User: The target is a DUF2000 domain-containing protein from Deinococcus, possibly a single domain of it: MDVKCVMVLADDLPVGLAVNAAGVLAVTLGHKVPSLLPANAVDASGTAHAGLINVPLPILVAERSALKTLHERALELEQVTLVGFSDVAQHARTYDAYVAALASTPAETLIYLGLALYGPKKALNKLVGNLPLYGRVPGG

The starting design is a 67-residue minibinder: QIHISSEEKDDLLFQLLQQGNLDLAQRFMNRVSWYDDDDIEDEAEAEERDEVIREARAYLRAVRESQ

The predicted pose of the binder on its target:
Amino acid sequence: MDVKCVMVLADDLPVGLAVNAAGVLAVTLGHKVPSLLPANAVDASGTAHAGLINVPLPILVAERSALKTLHERALELEQVTLVGFSDVAQHARTYDAYVAALASTPAETLIYLGLALYGPKKALNKLVGNLPLYGRVPGG
Amino acid sequence: QIHISSEEKDDLLFQLLQQGNLDLAQRFMNRVSWYDDDDIEDEAEAEERDEVIREARAYLRAVRESQ
């Protein structure tokens, strides 16, 4: 089965927030899908380096409303691994504060700033297949 | 129709993203790496796919030669 890996970020994030969101999403995705991480490597001096993702990870952009819909659709697909990064997660100063805030927030009111997805190519393409890459200049 | 393995599709997309050629990466993703060859419906789609493959290979060859 042909599997793919992708992120989608909100199109209105300042670059620092976008970079942080991608980092947070990548950490959890790598934990949930350990096969994305190849073995450690050794350089010519004998220094060990941690394995890095060795498959493409395109980062796309979407409006927040499209991210919300995308999250709902992805939750319904058992074959798709989904990681969400919400505004509640971004605003929390500690993990305990995040957990408490999340527990008091109905799912329908969550705002997603980013998603990471892993799964069959056909399933992912139906979810995100026409979204533009982050940083792409149209026409140009 | 140009022959290209799933491994080469991944390798080329990986490199296009690394190089920051996002226009070509987008076209390659849409027409080649995230597209099933079995879903090609006509000669125009097949030629568009082949053109994107040729462009990706040529671009990345030029990058390697300039280094």
């Amino acid at each position: 089965m042909d599997v793919k890996c992708v992120m989608v970020l909100a199109d209105d994030l300042p670059v620092g927030l976008a970079v942080n969101a991608a980092g947070v999403l990548a950490v959890t995705l790598g934990h949930k899908v350990p096969s994305l991480l190849p073995a450690n490597a050794v350089d010519a001096s004998g220094t060990a380096h941690a394995g890095l993702i060795n498959v493409p990870l395109p980062i796309l952009v979407a409006e927040r409303s499209a991210l919300k819909t995308l999250h709902e659709r992805a939750l319904e697909l058992e074959q798709v691994t989904l990681v969400g990064f919400s505004d509640v997660a971004q605003h929390a100063r500690t993990y305990d504060a995040y957990v408490a805030a999340l527990a008091s927030t109905p799912a329908e009111t969550l705002i997603y700033l980013g998603l990471a997805l892993y799964g069959p190519k056909k399933a992912l393409n139906k979810l995100v297949g026409n979204l533009p890459l982050y940083g792409r200049v149209p026409g140009g | 129709q140009i022959h290209i393995s799933s491994e080469e599709k991944d390798d080329l997309l990986f490199q296009l993203l690394q190089q920051g050629n996002l226009d070509l990466a987008q076209r390659f993703m849409n027409r080649v790496s995230w597209y099933d060859d079995d879903d090609i419906e006509d000669e125009a789609e097949a030629e568009e796919r082949d053109e994107v493959i040729r462009e990706a290979r040529a671009y990345l060859r030029a990058v390697r030669e300039s280094q």

Where does it sit?

Model: Its first two helices cover a largely nonpolar target surface that includes Pro56, Pro58 and Leu133. Nearby, binder aspartates pair with the target's Lys4, Lys121, Lys122 and Arg136. All structures and binding effects here are computed predictions, with no experimental measurement behind them.

User: What happens with L13A and F14W together?

Model: In the binder's first helix, Leu13 rests on target Pro56, and Phe14 lies along target Asn54, Val55 and Pro56. The mutant shows a predicted loss and cannot be placed reliably. Alanine may leave a gap, or tryptophan may crowd the loop, but their effects cannot be separated.

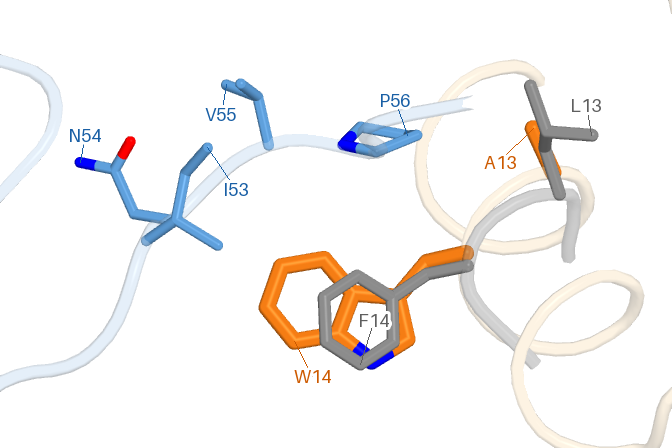
L13A and F14W beside target Ile53 to Pro56, with old side chains gray, new ones orange and target residues blue. Dashes in these pictures mark polar contacts in a single prediction; the text follows the consensus of the predictions, so the two can differ.

User: And F14W paired with D10E?

Model: Binder Asp10 forms a salt bridge with target Lys4 and, like Phe14, touches target Pro56. This pair is far less likely to bind, by the model, and its position is uncertain. Glutamate's extra length may spoil the charge pairing, though the tryptophan could contribute to both losses.

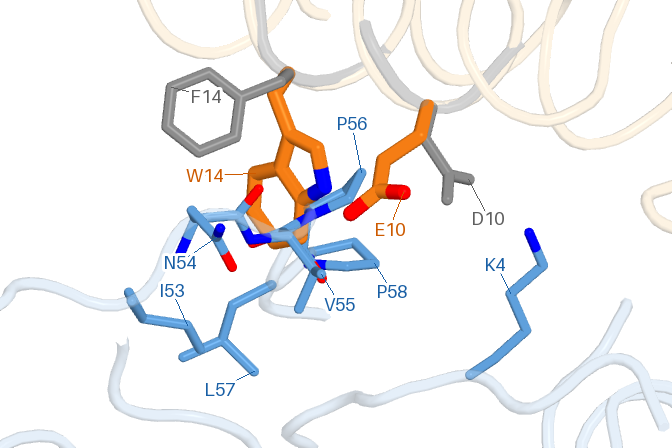
D10E and F14W, overlaid on the earlier design's pose, near target Lys4 and Ile53 to Pro58.

User: What does D23H do?

Model: Asp23, in the binder's second helix, makes a salt bridge with target Arg136. Histidine brings a predicted loss, with no dependable arrangement of the complex. Removing the negative charge opposite arginine is a plausible cause.

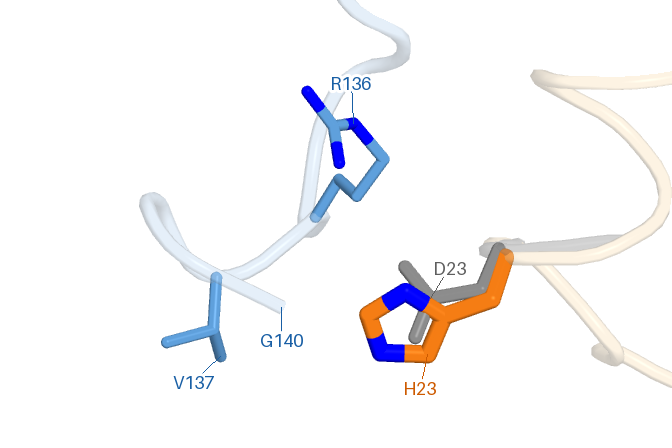
D23H with target Arg136, Val137 and Gly140.

User: How about L13I?

Model: This swaps the binder leucine on target Pro56 for its isomer. The predicted loss is large. No trustworthy contacts emerge, but isoleucine branches closer to the backbone, which may suit both the helix and the fit against proline less well.

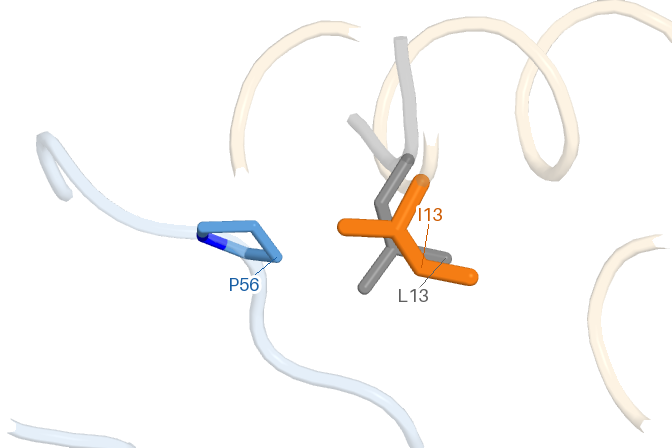
L13I next to target Pro56.

User: What about L17M?

Model: Binder Leu17 nestles against target Pro58 and Leu133. With methionine the design is less likely to bind, by the model, and its placement is unresolved. A flexible, unbranched chain may fill this nonpolar patch less snugly.

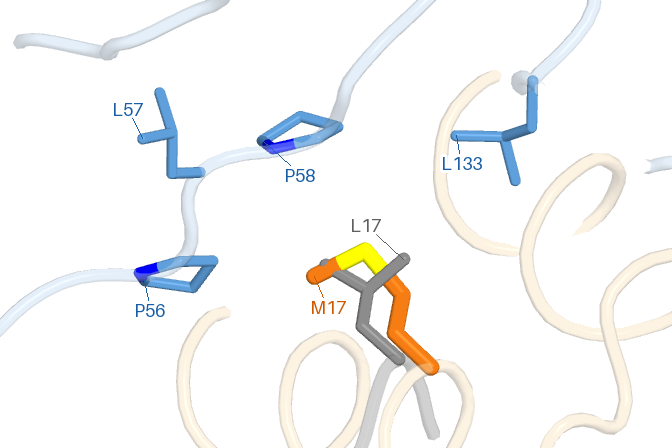
L17M among target Pro56, Leu57, Pro58 and Leu133.

User: What comes of Y35V with V52A?

Model: Binder Tyr35, in a loop, hydrogen-bonds through its backbone to target Lys121, while Val52, in the third helix, has no lasting target contact. Predicted binding is essentially unchanged. Val35 only grazes that lysine, suggesting that neither original side chain is crucial. The starting sequence remains the best design so far.

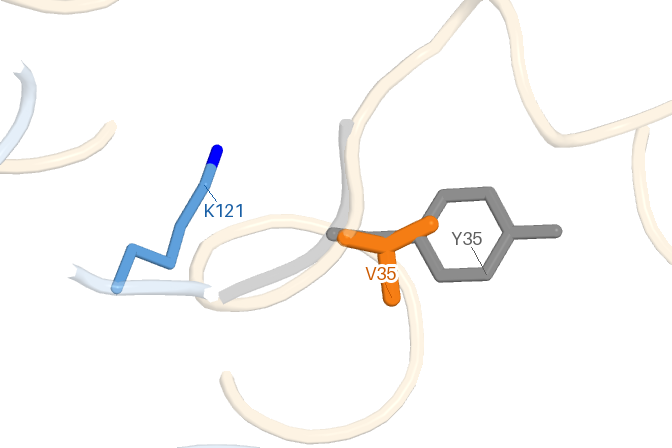
Y35V beside target Lys121.

User: And L22F?

Model: Binder Leu22 lies against target Gly135 and Arg136. Phenylalanine gives a predicted loss and no reliable binding geometry. Its rigid ring may be too bulky for that stretch of loop.

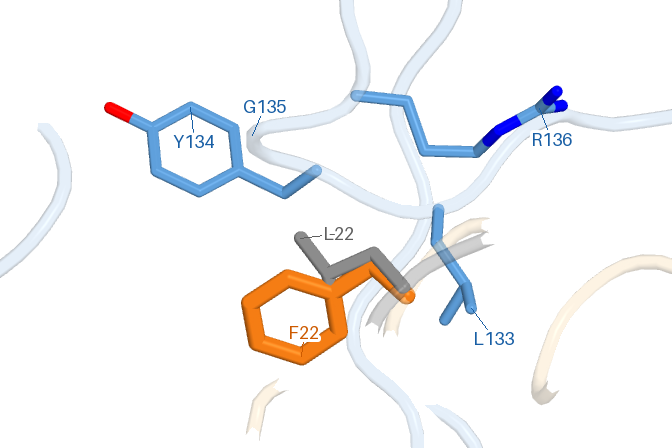
L22F alongside target Leu133 to Arg136.

User: What if D23Q and Q26S are combined?

Model: Binder Asp23 pairs with target Arg136. Binder Gln26 hydrogen-bonds to the backbone of target Leu131 and Leu133 and leans on Pro132, Leu133 and Arg136. The result is a large predicted loss, without a settled complex. Glutamine lacks the charge and serine probably lacks the reach, so either could contribute.

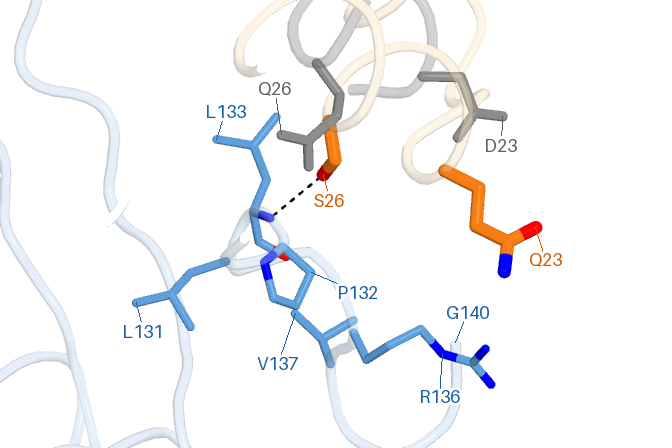
D23Q and Q26S near target Leu131, Pro132, Leu133 and Arg136.

User: How does D23L fare?

Model: It replaces the same binder aspartate opposite target Arg136. By the model, this mutant is less likely to bind. Its contacts are uncertain, but leucine cannot form a salt bridge, which probably matters.

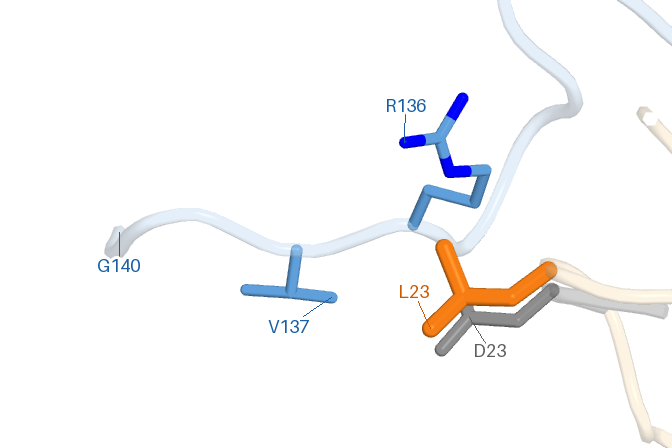
D23L with target Arg136, Val137 and Gly140.

User: What about Q18N plus R49W?

Model: Neither Gln18 in the binder's first helix nor Arg49 in its third touches the target consistently. The pair yields a predicted gain and becomes the best design so far. The new residues make no regular contact either, although binder Asp39 picks up a salt bridge with target Lys122. The effect may be indirect, and neither mutation can be credited alone.

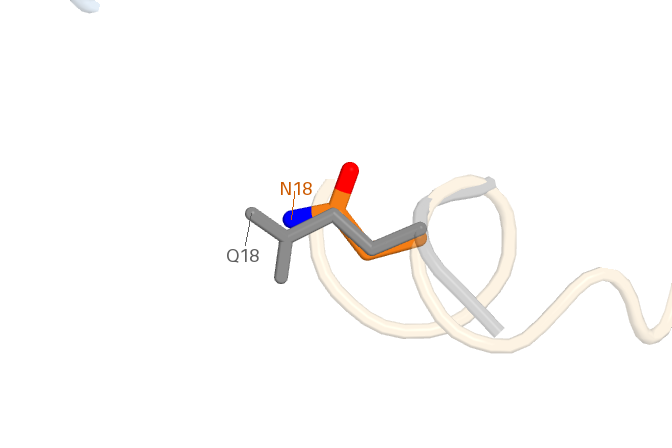
Q18N, with no target residue near enough to be drawn.

User: What does Y35K do on that background?

Model: Here binder Tyr35 only brushes target Lys121 and Asn125. The mutant is more likely to bind, by the model, so Y35K is carried forward with Q18N and R49W. Lys35 restores the backbone hydrogen bond to target Lys121. Since that bond uses the main chain, lysine may help through the loop's shape.

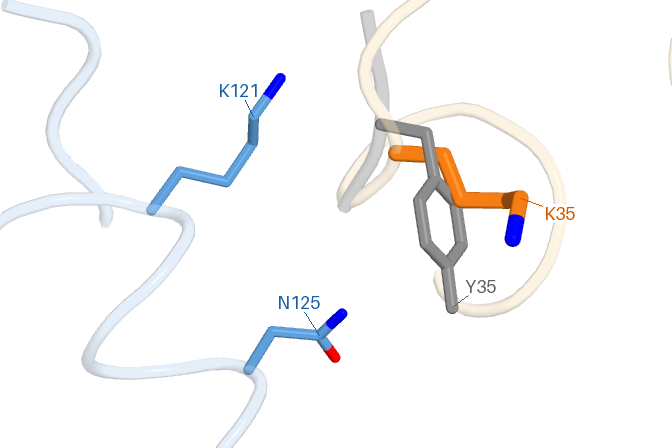
Y35K near target Lys121 and Asn125.

User: And Q26D with S33Q?

Model: Binder Gln26 hydrogen-bonds to the target's Leu131 and Leu133 backbone, and now to Arg136 too. Binder Ser33 just skims target Lys4 and Lys121. A large predicted loss follows, leaving the placement unclear. Aspartate is shorter and lacks glutamine's hydrogen-bond donor, a plausible cause, though S33Q may share the blame.

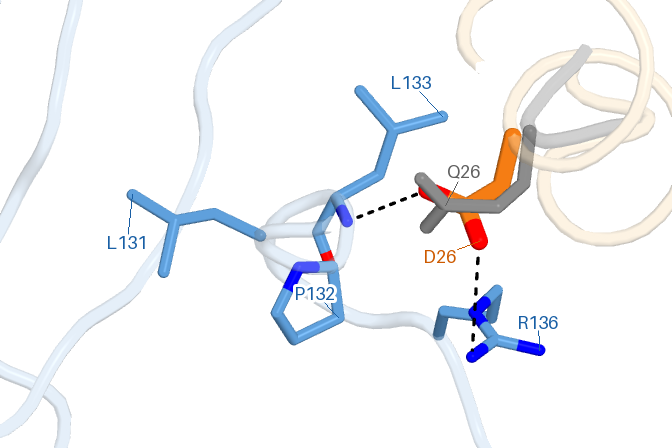
Q26D facing target Leu131, Pro132, Leu133 and Arg136.

User: What happens with L22V?

Model: Binder Leu22 still rests on target Gly135 and Arg136. Valine makes the design much less likely to bind, by the model. It touches target Leu133 and Arg136 but no longer Gly135, and binder Asp39 loses its salt bridge. Valine's shorter reach and weaker preference for helices may shift the fit.

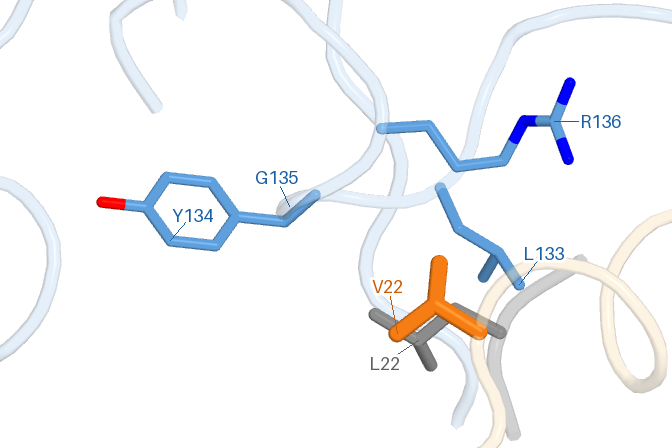
L22V alongside target Leu133 to Arg136.

User: How about D23A?

Model: This trims the binder's partner for target Arg136 to a methyl group. There is a predicted loss. Ala23 scarcely reaches target Arg136 and Gly140. Binder Asp39 also loses its salt bridge, while binder Ser6 gains a hydrogen bond to target Asp2, apparently too little to compensate.

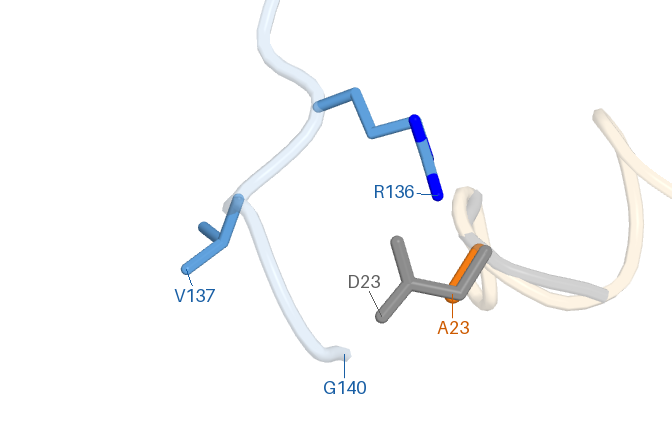
D23A with target Arg136, Val137 and Gly140.

User: And D23E?

Model: This lengthens the binder's acidic side chain opposite target Arg136. The outcome is a predicted loss, even though Glu23 keeps the salt bridge. The contacts do not explain it, but aspartate's geometry may matter along with its charge.

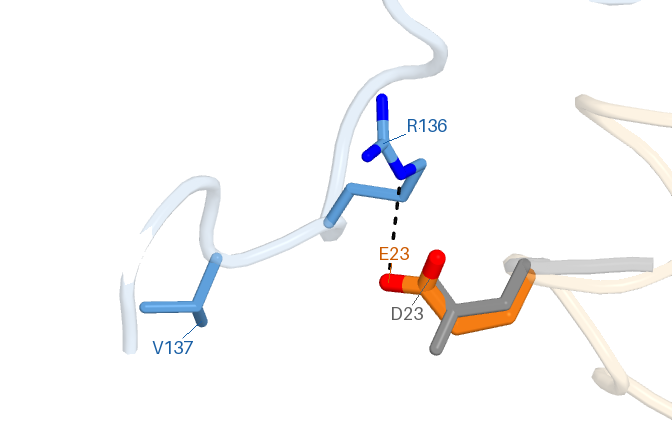
D23E beside target Arg136 and Val137.

User: What does L22M do?

Model: It replaces the binder leucine on target Gly135 and Arg136. The mutant is less likely to bind, by the model. Met22 makes only glancing contact with target Leu133, Tyr134 and Arg136, and the binder again gains the Ser6 bond and loses the Asp39 bridge. Taken with phenylalanine and valine, this suggests that the spot prefers leucine's particular shape.

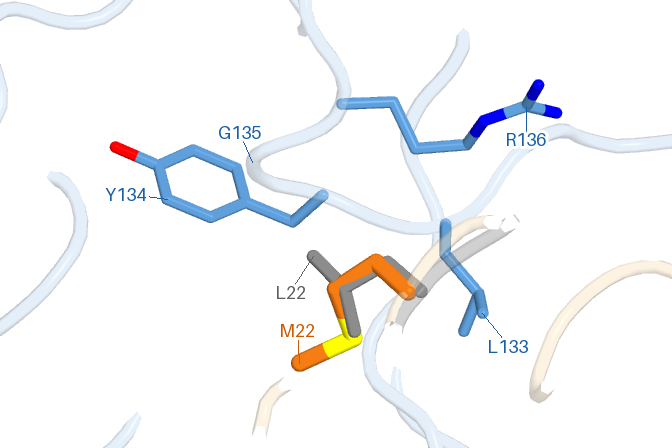
L22M alongside target Leu133 to Arg136.

User: What about S33W?

Model: Ser33, in the binder's second helix, hardly reaches target Lys4 and Lys121. Tryptophan produces a large predicted gain and is kept. Trp33 lies against target Lys4, Val6, Pro56 and Pro58, probably filling space that serine leaves empty. Binder Trp34 adds contacts with target Lys121 and Gly129, and binder Ser6 bonds to target Asp2. This apparently outweighs losing the bond from binder Gln26 to target Leu131 and the bridge from binder Asp39 to target Lys122.

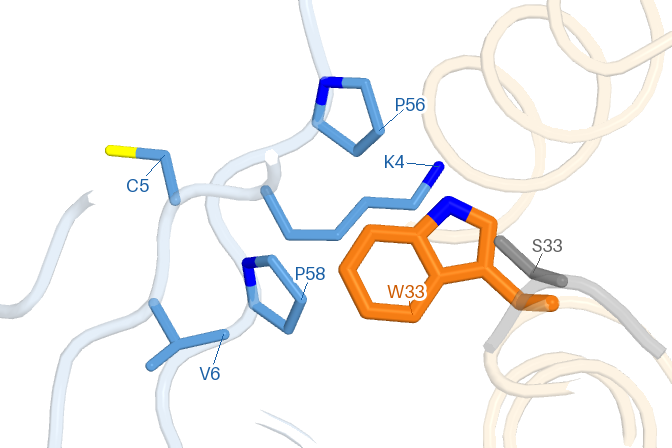
S33W among target Lys4, Cys5, Val6, Pro56 and Pro58.

User: Which design is best overall?

Model: The one carrying Q18N, S33W, Y35K and R49W, which has a confidently modelled interface and a large predicted gain over the start: QIHISSEEKDDLLFQLLNQGNLDLAQRFMNRVWWKDDDDIEDEAEAEEWDEVIREARAYLRAVRESQ

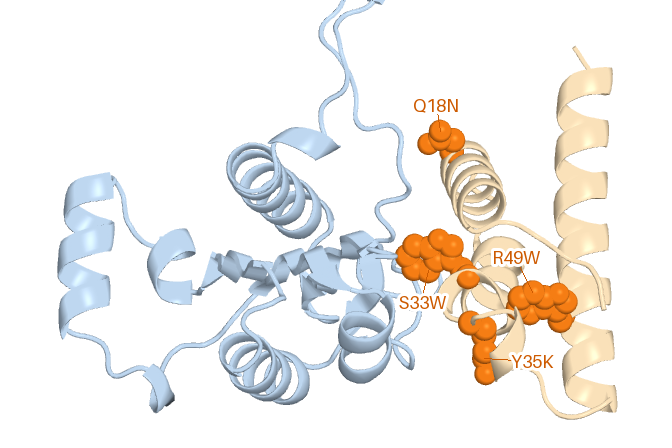
The whole final complex, with the target pale blue, the binder pale orange and side chains that differ from the start as orange spheres.

User: What does this target want from a binder?

Model: The predictions favor closely fitted nonpolar side chains around target Pro56, Pro58 and Leu133, supplied by binder Leu13, Phe14, Leu17, Leu22 and Met29. They strongly favor tryptophan at binder position 33, while neighboring Trp34 covers target Val6 and the helix bearing Leu124 and Val128.

Among polar contacts, they favor binder Asp23 opposite target Arg136, and lysine at binder position 35, whose backbone bonds to target Lys121. Binder Asp10, paired with target Lys4, and Gln26, bonded to the target's Leu133 backbone, also look worth keeping, though that evidence comes from double mutants. Q18N and R49W are supported only as a pair.

The predictions argue against reshaping binder leucines 13, 17 and 22, or neutralizing or lengthening Asp23. Even conservative swaps there bring predicted losses, whereas the largest predicted gain comes from placing a big aromatic ring where a small side chain barely meets the target.